Target: molybdenum ABC transporter ATP-binding protein from Thauera

Target sequence: MSQPELPPTVSSPNHTGTLQQAFPLAAIVHSGAEAVDELLARFALDLRASGWQVRGVVQCSCGPDKADIALVDVDSGQRFALFQQLGPGSTSCSLDPAGVTAASVSLRDAFESTTDLAVANRFGALEASGRGLAAEMLALMSEGVPLLTVVNHTYLPQWRSFSGGYGVELQASRQVLDEWFARIQHGRRGA

Starting minibinder: MSDKEIQKLIKEFVKENKDEFKEYGMDADFLKKKFEEFFEKNGISEKNEMFDEAVYYVEYTFHYQ

Modelled complex:
Amino acid sequence: MSQPELPPTVSSPNHTGTLQQAFPLAAIVHSGAEAVDELLARFALDLRASGWQVRGVVQCSCGPDKADIALVDVDSGQRFALFQQLGPGSTSCSLDPAGVTAASVSLRDAFESTTDLAVANRFGALEASGRGLAAEMLALMSEGVPLLTVVNHTYLPQWRSFSGGYGVELQASRQVLDEWFARIQHGRRGA
Amino acid sequence: MSDKEIQKLIKEFVKENKDEFKEYGMDADFLKKKFEEFFEKNGISEKNEMFDEAVYYVEYTFHYQ
Repeated sequence: MSQPELPPTVSSPNHTGTLQQAFPLAAIVHSGAEAVDELLARFALDLRASGWQVRGVVQCSCGPDKADIALVDVDSGQRFALFQQLGPGSTSCSLDPAGVTAASVSLRDAFESTTDLAVANRFGALEASGRGLAAEMLALMSEGVPLLTVVNHTYLPQWRSFSGGYGVELQASRQVLDEWFARIQHGRRGA
Repeated sequence: MSDKEIQKLIKEFVKENKDEFKEYGMDADFLKKKFEEFFEKNGISEKNEMFDEAVYYVEYTFHYQ
């Protein structure tokens, strides 16, 4: 009989004095009370300002009314509105799935380009069912591109199944994100 | 019915049921059942893209702020 089918272990030794490496897949876990969209967006923008190649999509909330839901491609700054209001000149001919489709294109670009970190704005009900951004996230994982997303604690069982138990679960704090990214860069660059 | 009219109806439906979506909008079975009933009641042929956009709208509106 072959060896037990255990996933490759990225040991997280708590051993004092050893260098620690983080697995290059993580989700910010939240309960809905945290401003996680803003946290992820600011983190991605700050990394880009520091010269890192960060790609993918984040959510943008603008203005006091927050009338439109928007995704933002972190590389180009392009915004993709969801559920636009009817207005002058709007077409009635078809529903364009602009937001989700645009996000999938942005993540495919991360797969096809040199990327230090890919960000996906969420792992939610769609991804838990294998829809939305799930295929693009799996492709990035398969290629070893570092990936950071956001998961409501309600979907943690699905996230753990999706990530095969290799995903790091991060608290919603900037310091935790900074520490995670530093560790994955040490493991990739220092090798 | 046009896709823009369907989107408007979806937004109105979510708004009319705001408390229920706020409380249960992270439950995938609730979302599936609720929007399947909505599409059937309004004579709308269900499309994966319309369901996906509706789910995303609920999650953005109530749970990823």

Every structure and binding outcome here is a computer prediction, not a measurement.

## Variant 1

Is the p.Lys11Asn variant predicted to bind more tightly than the starting design?

No, predicted binding is essentially unchanged. With either residue in helix 1, the binder cannot be placed reliably on the target. The start remains the template, the best design so far and the basis for the next variant.

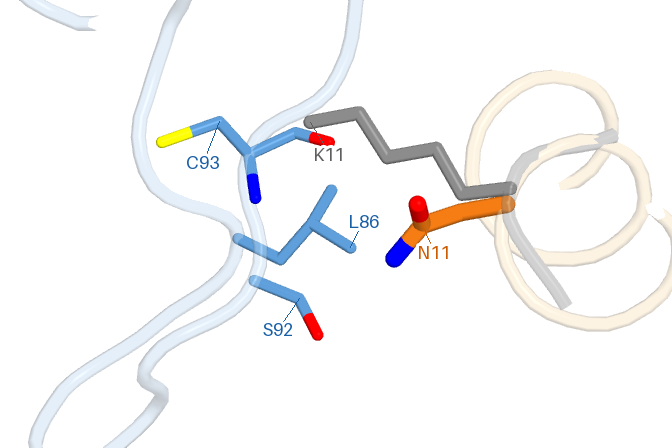
p.Lys11Asn near target Leu86, Ser92 and Cys93, with the old binder overlaid on the new pose (old side chain gray, new orange, target blue). Here and below, any dashes link polar atoms that lie close in one sampled model; some don't hold up in repeat predictions, and the text doesn't count them.

## Variant 2

How does p.Glu49Pro change predicted affinity?

Predicted affinity rises sharply. The binder now adopts a well-defined pose, with its Pro49, in helix 3, against target Pro97. A rigid, nonpolar ring probably suits this spot better than a carboxylate. This becomes the template.

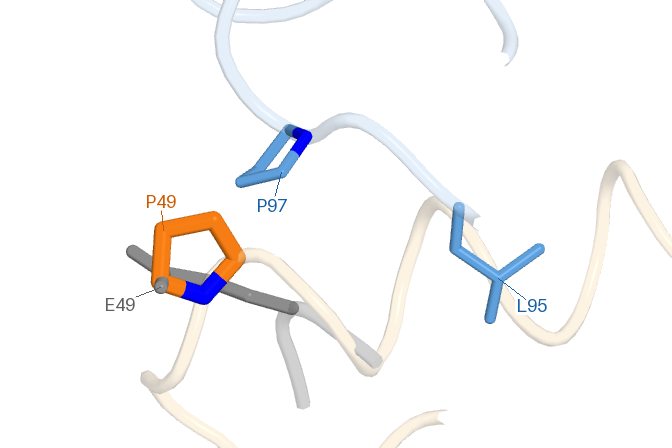
p.Glu49Pro beside target Leu95 and Pro97.

## Variant 3

Do p.Lys32Tyr and p.Asp52Phe undermine the template's predicted binding?

Yes, severely. In the template, Lys32 in helix 2 grazes target Ser129, while Asp52 in helix 3 rests on target Leu126 and forms a salt bridge with Arg131. With both aromatic replacements, no reliable pose remains. Losing the charge pair may contribute, but the mutations are not tested separately.

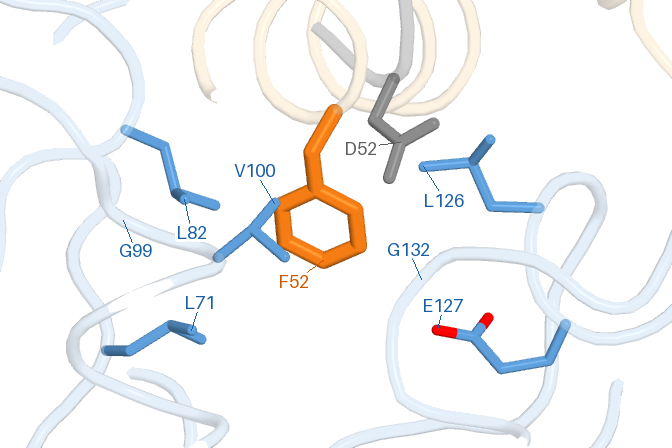
p.Asp52Phe among target Val100, Leu126, Glu127 and Gly132.

## Variant 4

Are p.Met26Lys and p.Glu53Tyr expected to tighten binding?

No, modelled binding stays about the same. Binder loop residue 26 trades packing against target Asn152 and Tyr155 for Thr154, keeping its backbone hydrogen bond to Tyr155. In helix 3, Tyr53 retains the glutamate's contacts with target Leu95 and Pro97, but not Asp96. The template stays.

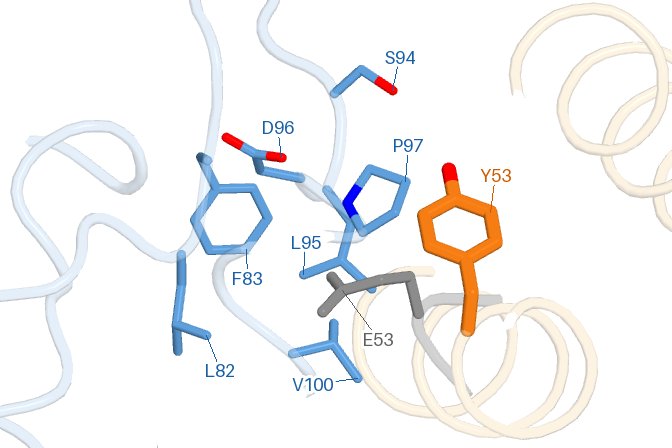
p.Glu53Tyr near target Leu95, Asp96 and Pro97.

## Variant 5

What happens to predicted affinity with p.Ala28Ile and p.Val55Arg?

Predicted affinity falls. The template sets Ala28 (helix 2) against target Ala125 and Val55 (helix 3) against target Leu126, whereas the variant has no dependable pose. Extra bulk or charge may disrupt this nonpolar patch, and either mutation could be responsible.

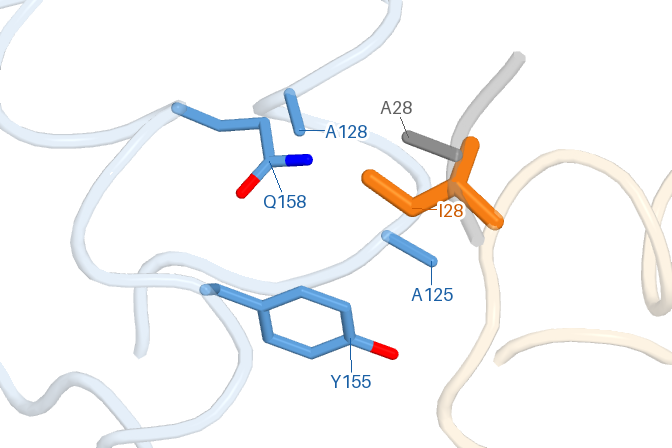
p.Ala28Ile near target Ala125, Ala128 and Tyr155.

## Variant 6

Do p.Lys11Ile and p.Asp52Glu compromise the template's modelled binding?

Yes, they weaken it. Binder residue 11 exchanges a hydrogen bond to the target's Cys93 backbone for simple packing. Binder Glu52 still touches target Leu126 but lacks aspartate's salt bridge to Arg131. Side-chain length may therefore matter as well as charge, although either loss could explain the outcome.

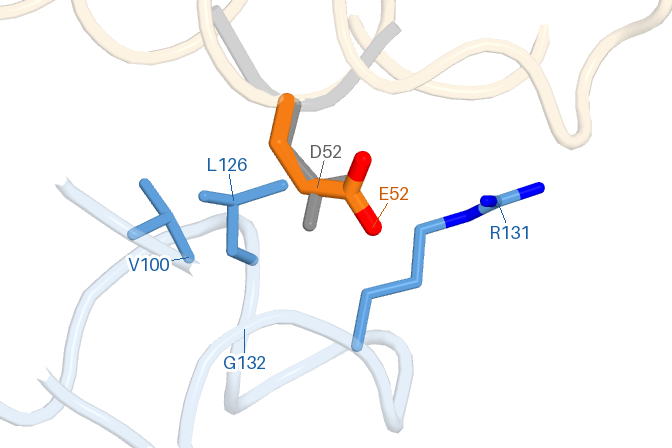
p.Asp52Glu near target Leu126, Arg131 and Gly132.

## Variant 7

Is p.Glu53Tyr alone predicted to give tighter binding than the template?

Yes, predicted binding is tighter. Binder Tyr53 keeps the packing against target Leu95, Asp96 and Pro97 and adds a hydrogen bond to the Leu95 backbone. Binder Gln7 gains contact with target Pro97 and Lys11 bonds to target Ser94, though binder Gln7, Ile10 and Met50 stop packing against Leu95.

A neutral ring may suit this largely nonpolar stretch, which already carries an acid. The result also implies that p.Met26Lys cancels the benefit in variant 4. This becomes the template.

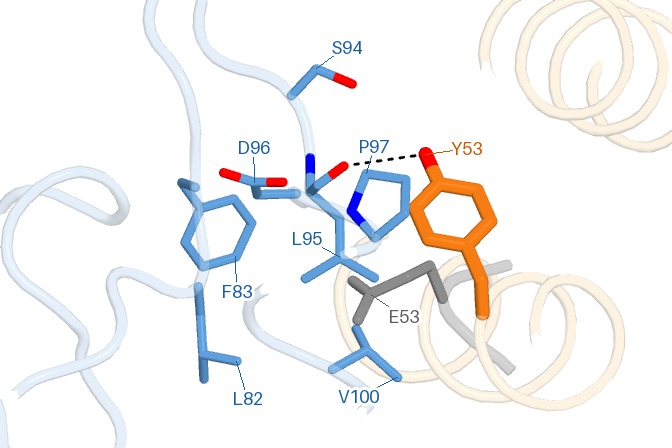
p.Glu53Tyr with target Phe83, Leu95, Asp96 and Pro97.

## Variant 8

How does predicted affinity respond to p.Lys32Val and p.Tyr53Glu?

Predicted affinity rises. Where binder Lys32 only brushes target Ser129, Val32 sits against both Ser129 and Arg131. The restored Glu53 contacts target Phe83 as well as Leu95, Asp96 and Pro97, and bonds to the backbone of Asp96 instead of Leu95.

This new template differs from variant 2 only by Val32, so valine accounts for the gain over that design. Whether the return to glutamate helps is unresolved.

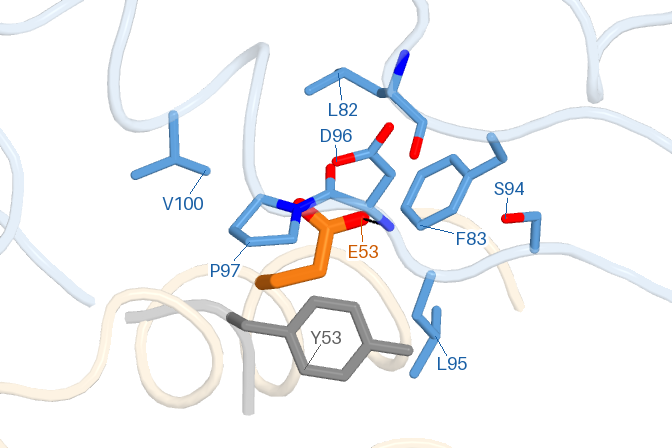
p.Tyr53Glu with target Phe83, Leu95, Asp96 and Pro97.

## Variant 9

Does p.Glu53Lys undermine the template's predicted binding?

Yes, it does. Binder Lys53 keeps target Phe83 and Pro97, bonds to the Pro97 backbone and reaches Val100, but leaves Leu95 and Asp96. Binder Gln7 also loses its hold on target Ser94 and Leu95. Loosening this target loop probably outweighs the contacts gained.

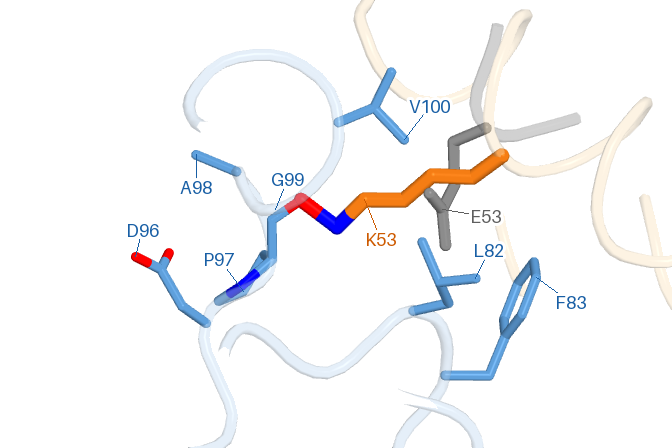
p.Glu53Lys near target Phe83, Asp96, Pro97 and Val100.

## Variant 10

Is the variant with p.Tyr56Leu and p.Glu59Gln expected to bind more tightly?

Yes, modelled binding strengthens. In helix 3, Leu56 keeps the tyrosine's contact with target Leu126 but drops Val100. Binder residue 59 gives up a salt bridge with target Arg122 and a hydrogen bond to the Ala125 backbone, bonding to Tyr155 instead.

Target Arg131 loses binder Val32 and Glu36 but gains a backbone hydrogen bond with Glu46 and a salt bridge with Asp52, which also bonds to the target's Gly132 backbone. The helix may seat better, though neither mutation can be credited alone. Both enter the template.

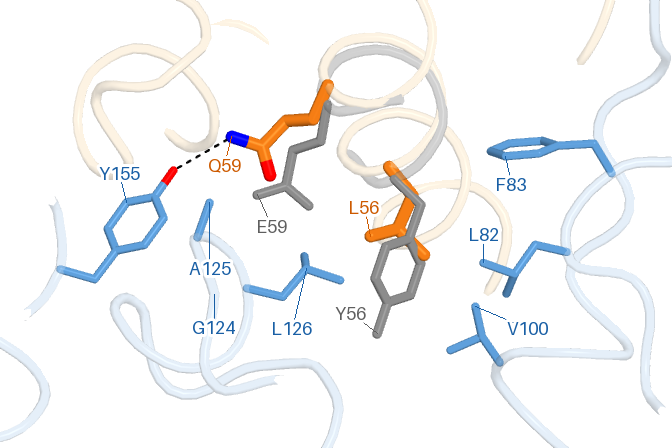
p.Tyr56Leu and p.Glu59Gln near target Val100, Ala125, Leu126 and Tyr155.

## Variant 11

What do p.Met26Lys and p.Val32Glu do to predicted affinity?

Predicted affinity falls steeply. Binder residue 26 keeps its backbone bond to target Tyr155, but both it and Ala28 stop packing there. Binder Glu32 merely skims target Ser129, where valine fits closely. New contacts from binder Tyr64 do not compensate, suggesting that one or both sites prefer nonpolar side chains.

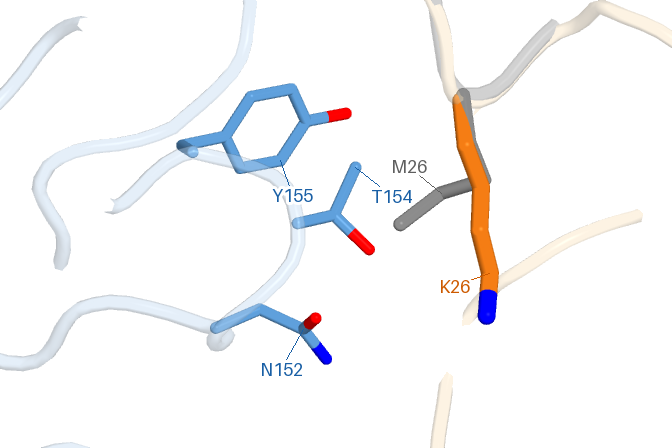
p.Met26Lys beside target Asn152, Thr154 and Tyr155.

## Variant 12

Does p.Thr61Asp erode the template's computed affinity?

Yes, it lowers it. Thr61 in helix 3 hardly reaches target Lys66, whereas Asp61 forms a salt bridge with it. However, binder Lys11 loses its bond to target Ser92, and binder Tyr57 leaves target Cys93. The new charge pair may not repay those losses.

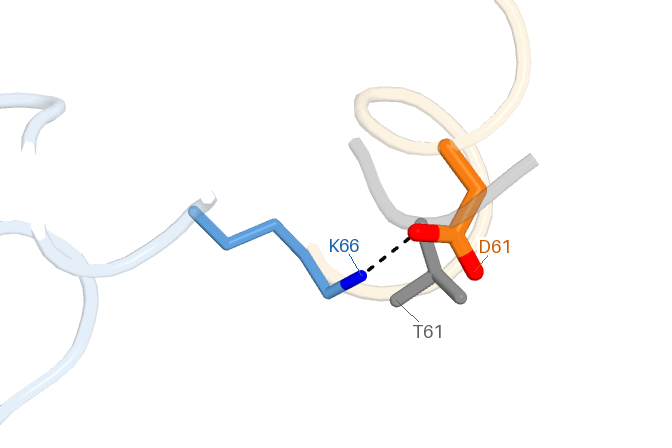
p.Thr61Asp beside target Lys66.

## Variant 13

Is p.Phe51Met predicted to tighten binding?

No, predicted binding is weaker. Both side chains, in helix 3, lie against target Arg131, so the local contact does not explain the drop. Elsewhere, binder Lys11 loses target Ser92 and Leu95, and binder Glu53 loses target Phe83. The rigid ring may help position the binder.

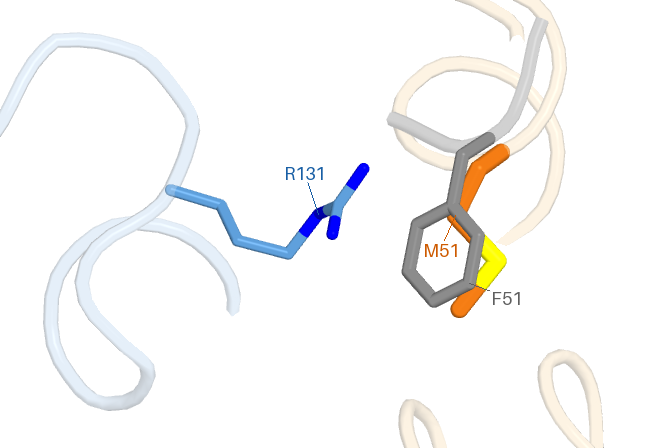
p.Phe51Met beside target Arg131.

## Variant 14

How do p.Gln7Ile and p.Tyr60Phe affect predicted affinity?

Predicted affinity holds steady. In helix 1, Ile7 still touches target Leu95 but loses Ser94 and the bond to the Leu95 backbone. In helix 3, Phe60 stays against target Gln59, Ile69 and Phe83, losing Leu82 and the hydrogen bond to target Gln59. These bonds may be dispensable, or offset by new contacts with target Arg131 and Val100. Neither mutation is kept.

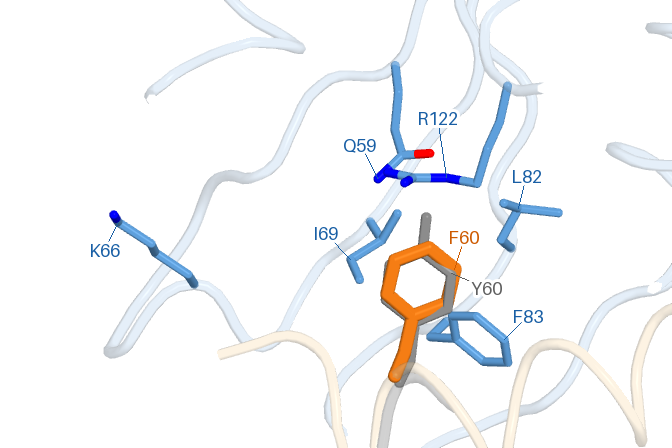
p.Tyr60Phe among target Gln59, Ile69, Leu82 and Phe83.

## Variant 15

Does p.Met50Ile undermine the template's modelled binding?

No, the variant keeps pace. Met50 in helix 3 touches target Leu95 and Pro97, while Ile50 reaches only Leu95, apparently at little cost. The template is unchanged.

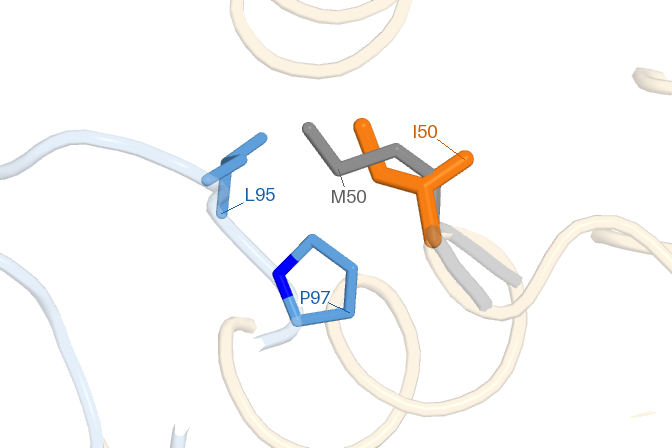
p.Met50Ile beside target Leu95 and Pro97.

## Variant 16

Is the p.Ile10Leu variant expected to bind more tightly?

No, predicted binding is much the same. Either isomer in helix 1 provides nonpolar contact with target Leu95, although binder Ala28 loses target Tyr155 and binder Tyr57 loses target Cys93. The template keeps Ile10.

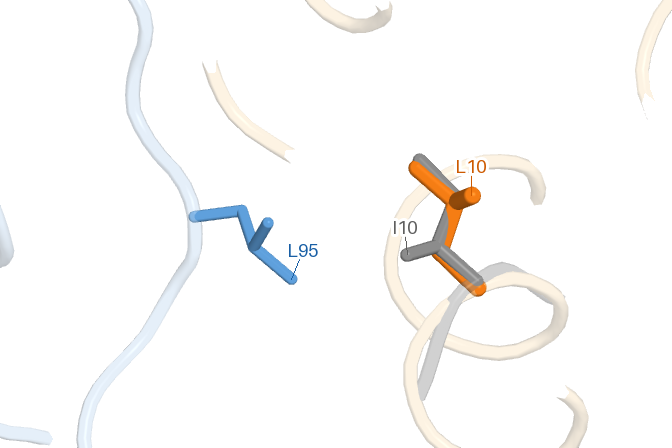
p.Ile10Leu beside target Leu95.

## What the predictions favor

The best design is variant 10, which carries p.Lys32Val, p.Glu49Pro, p.Tyr56Leu and p.Glu59Gln and is predicted to bind far better than the start.

Its sequence: MSDKEIQKLIKEFVKENKDEFKEYGMDADFLVKKFEEFFEKNGISEKNPMFDEAVLYVQYTFHYQ

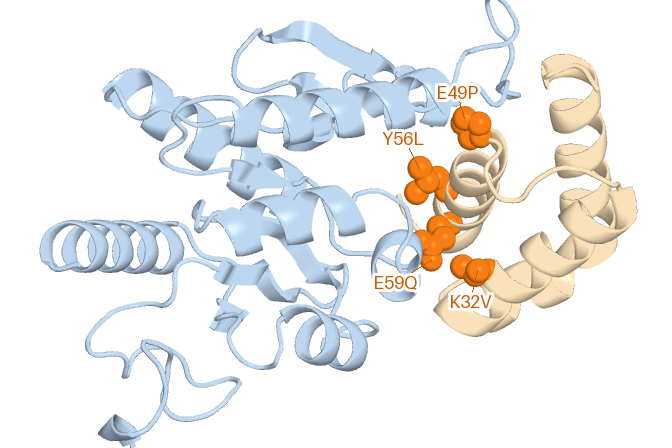
The final complex, with the target pale blue, the binder pale orange and side chains that differ from the start as orange spheres.

The predictions favor proline at binder position 49 against target Pro97, and compact, nonpolar valine at 32 against target Ser129. Around target Leu126 and Arg131, they favor binder Phe51 and, on evidence from paired mutations, Asp52, Val55 and Leu56. Near target Tyr155, they favor binder Met26 and, again from pairs, small Ala28 and neutral Gln59.

Target Leu95 accepts similar hydrophobic side chains at binder positions 10 and 50, and glutamate or tyrosine serves at 53. Binder Gln7, Lys11 and Tyr57 also hold this target loop, while an aromatic ring at 60 covers target Ile69 and Phe83.

The predictions discourage lysine at 26 or 53, methionine at 51 and aspartate at 61. Less certainly, they discourage charge at 32 or 55 and larger side chains at 28 or 52. Here, adding a salt bridge does not by itself improve predicted binding.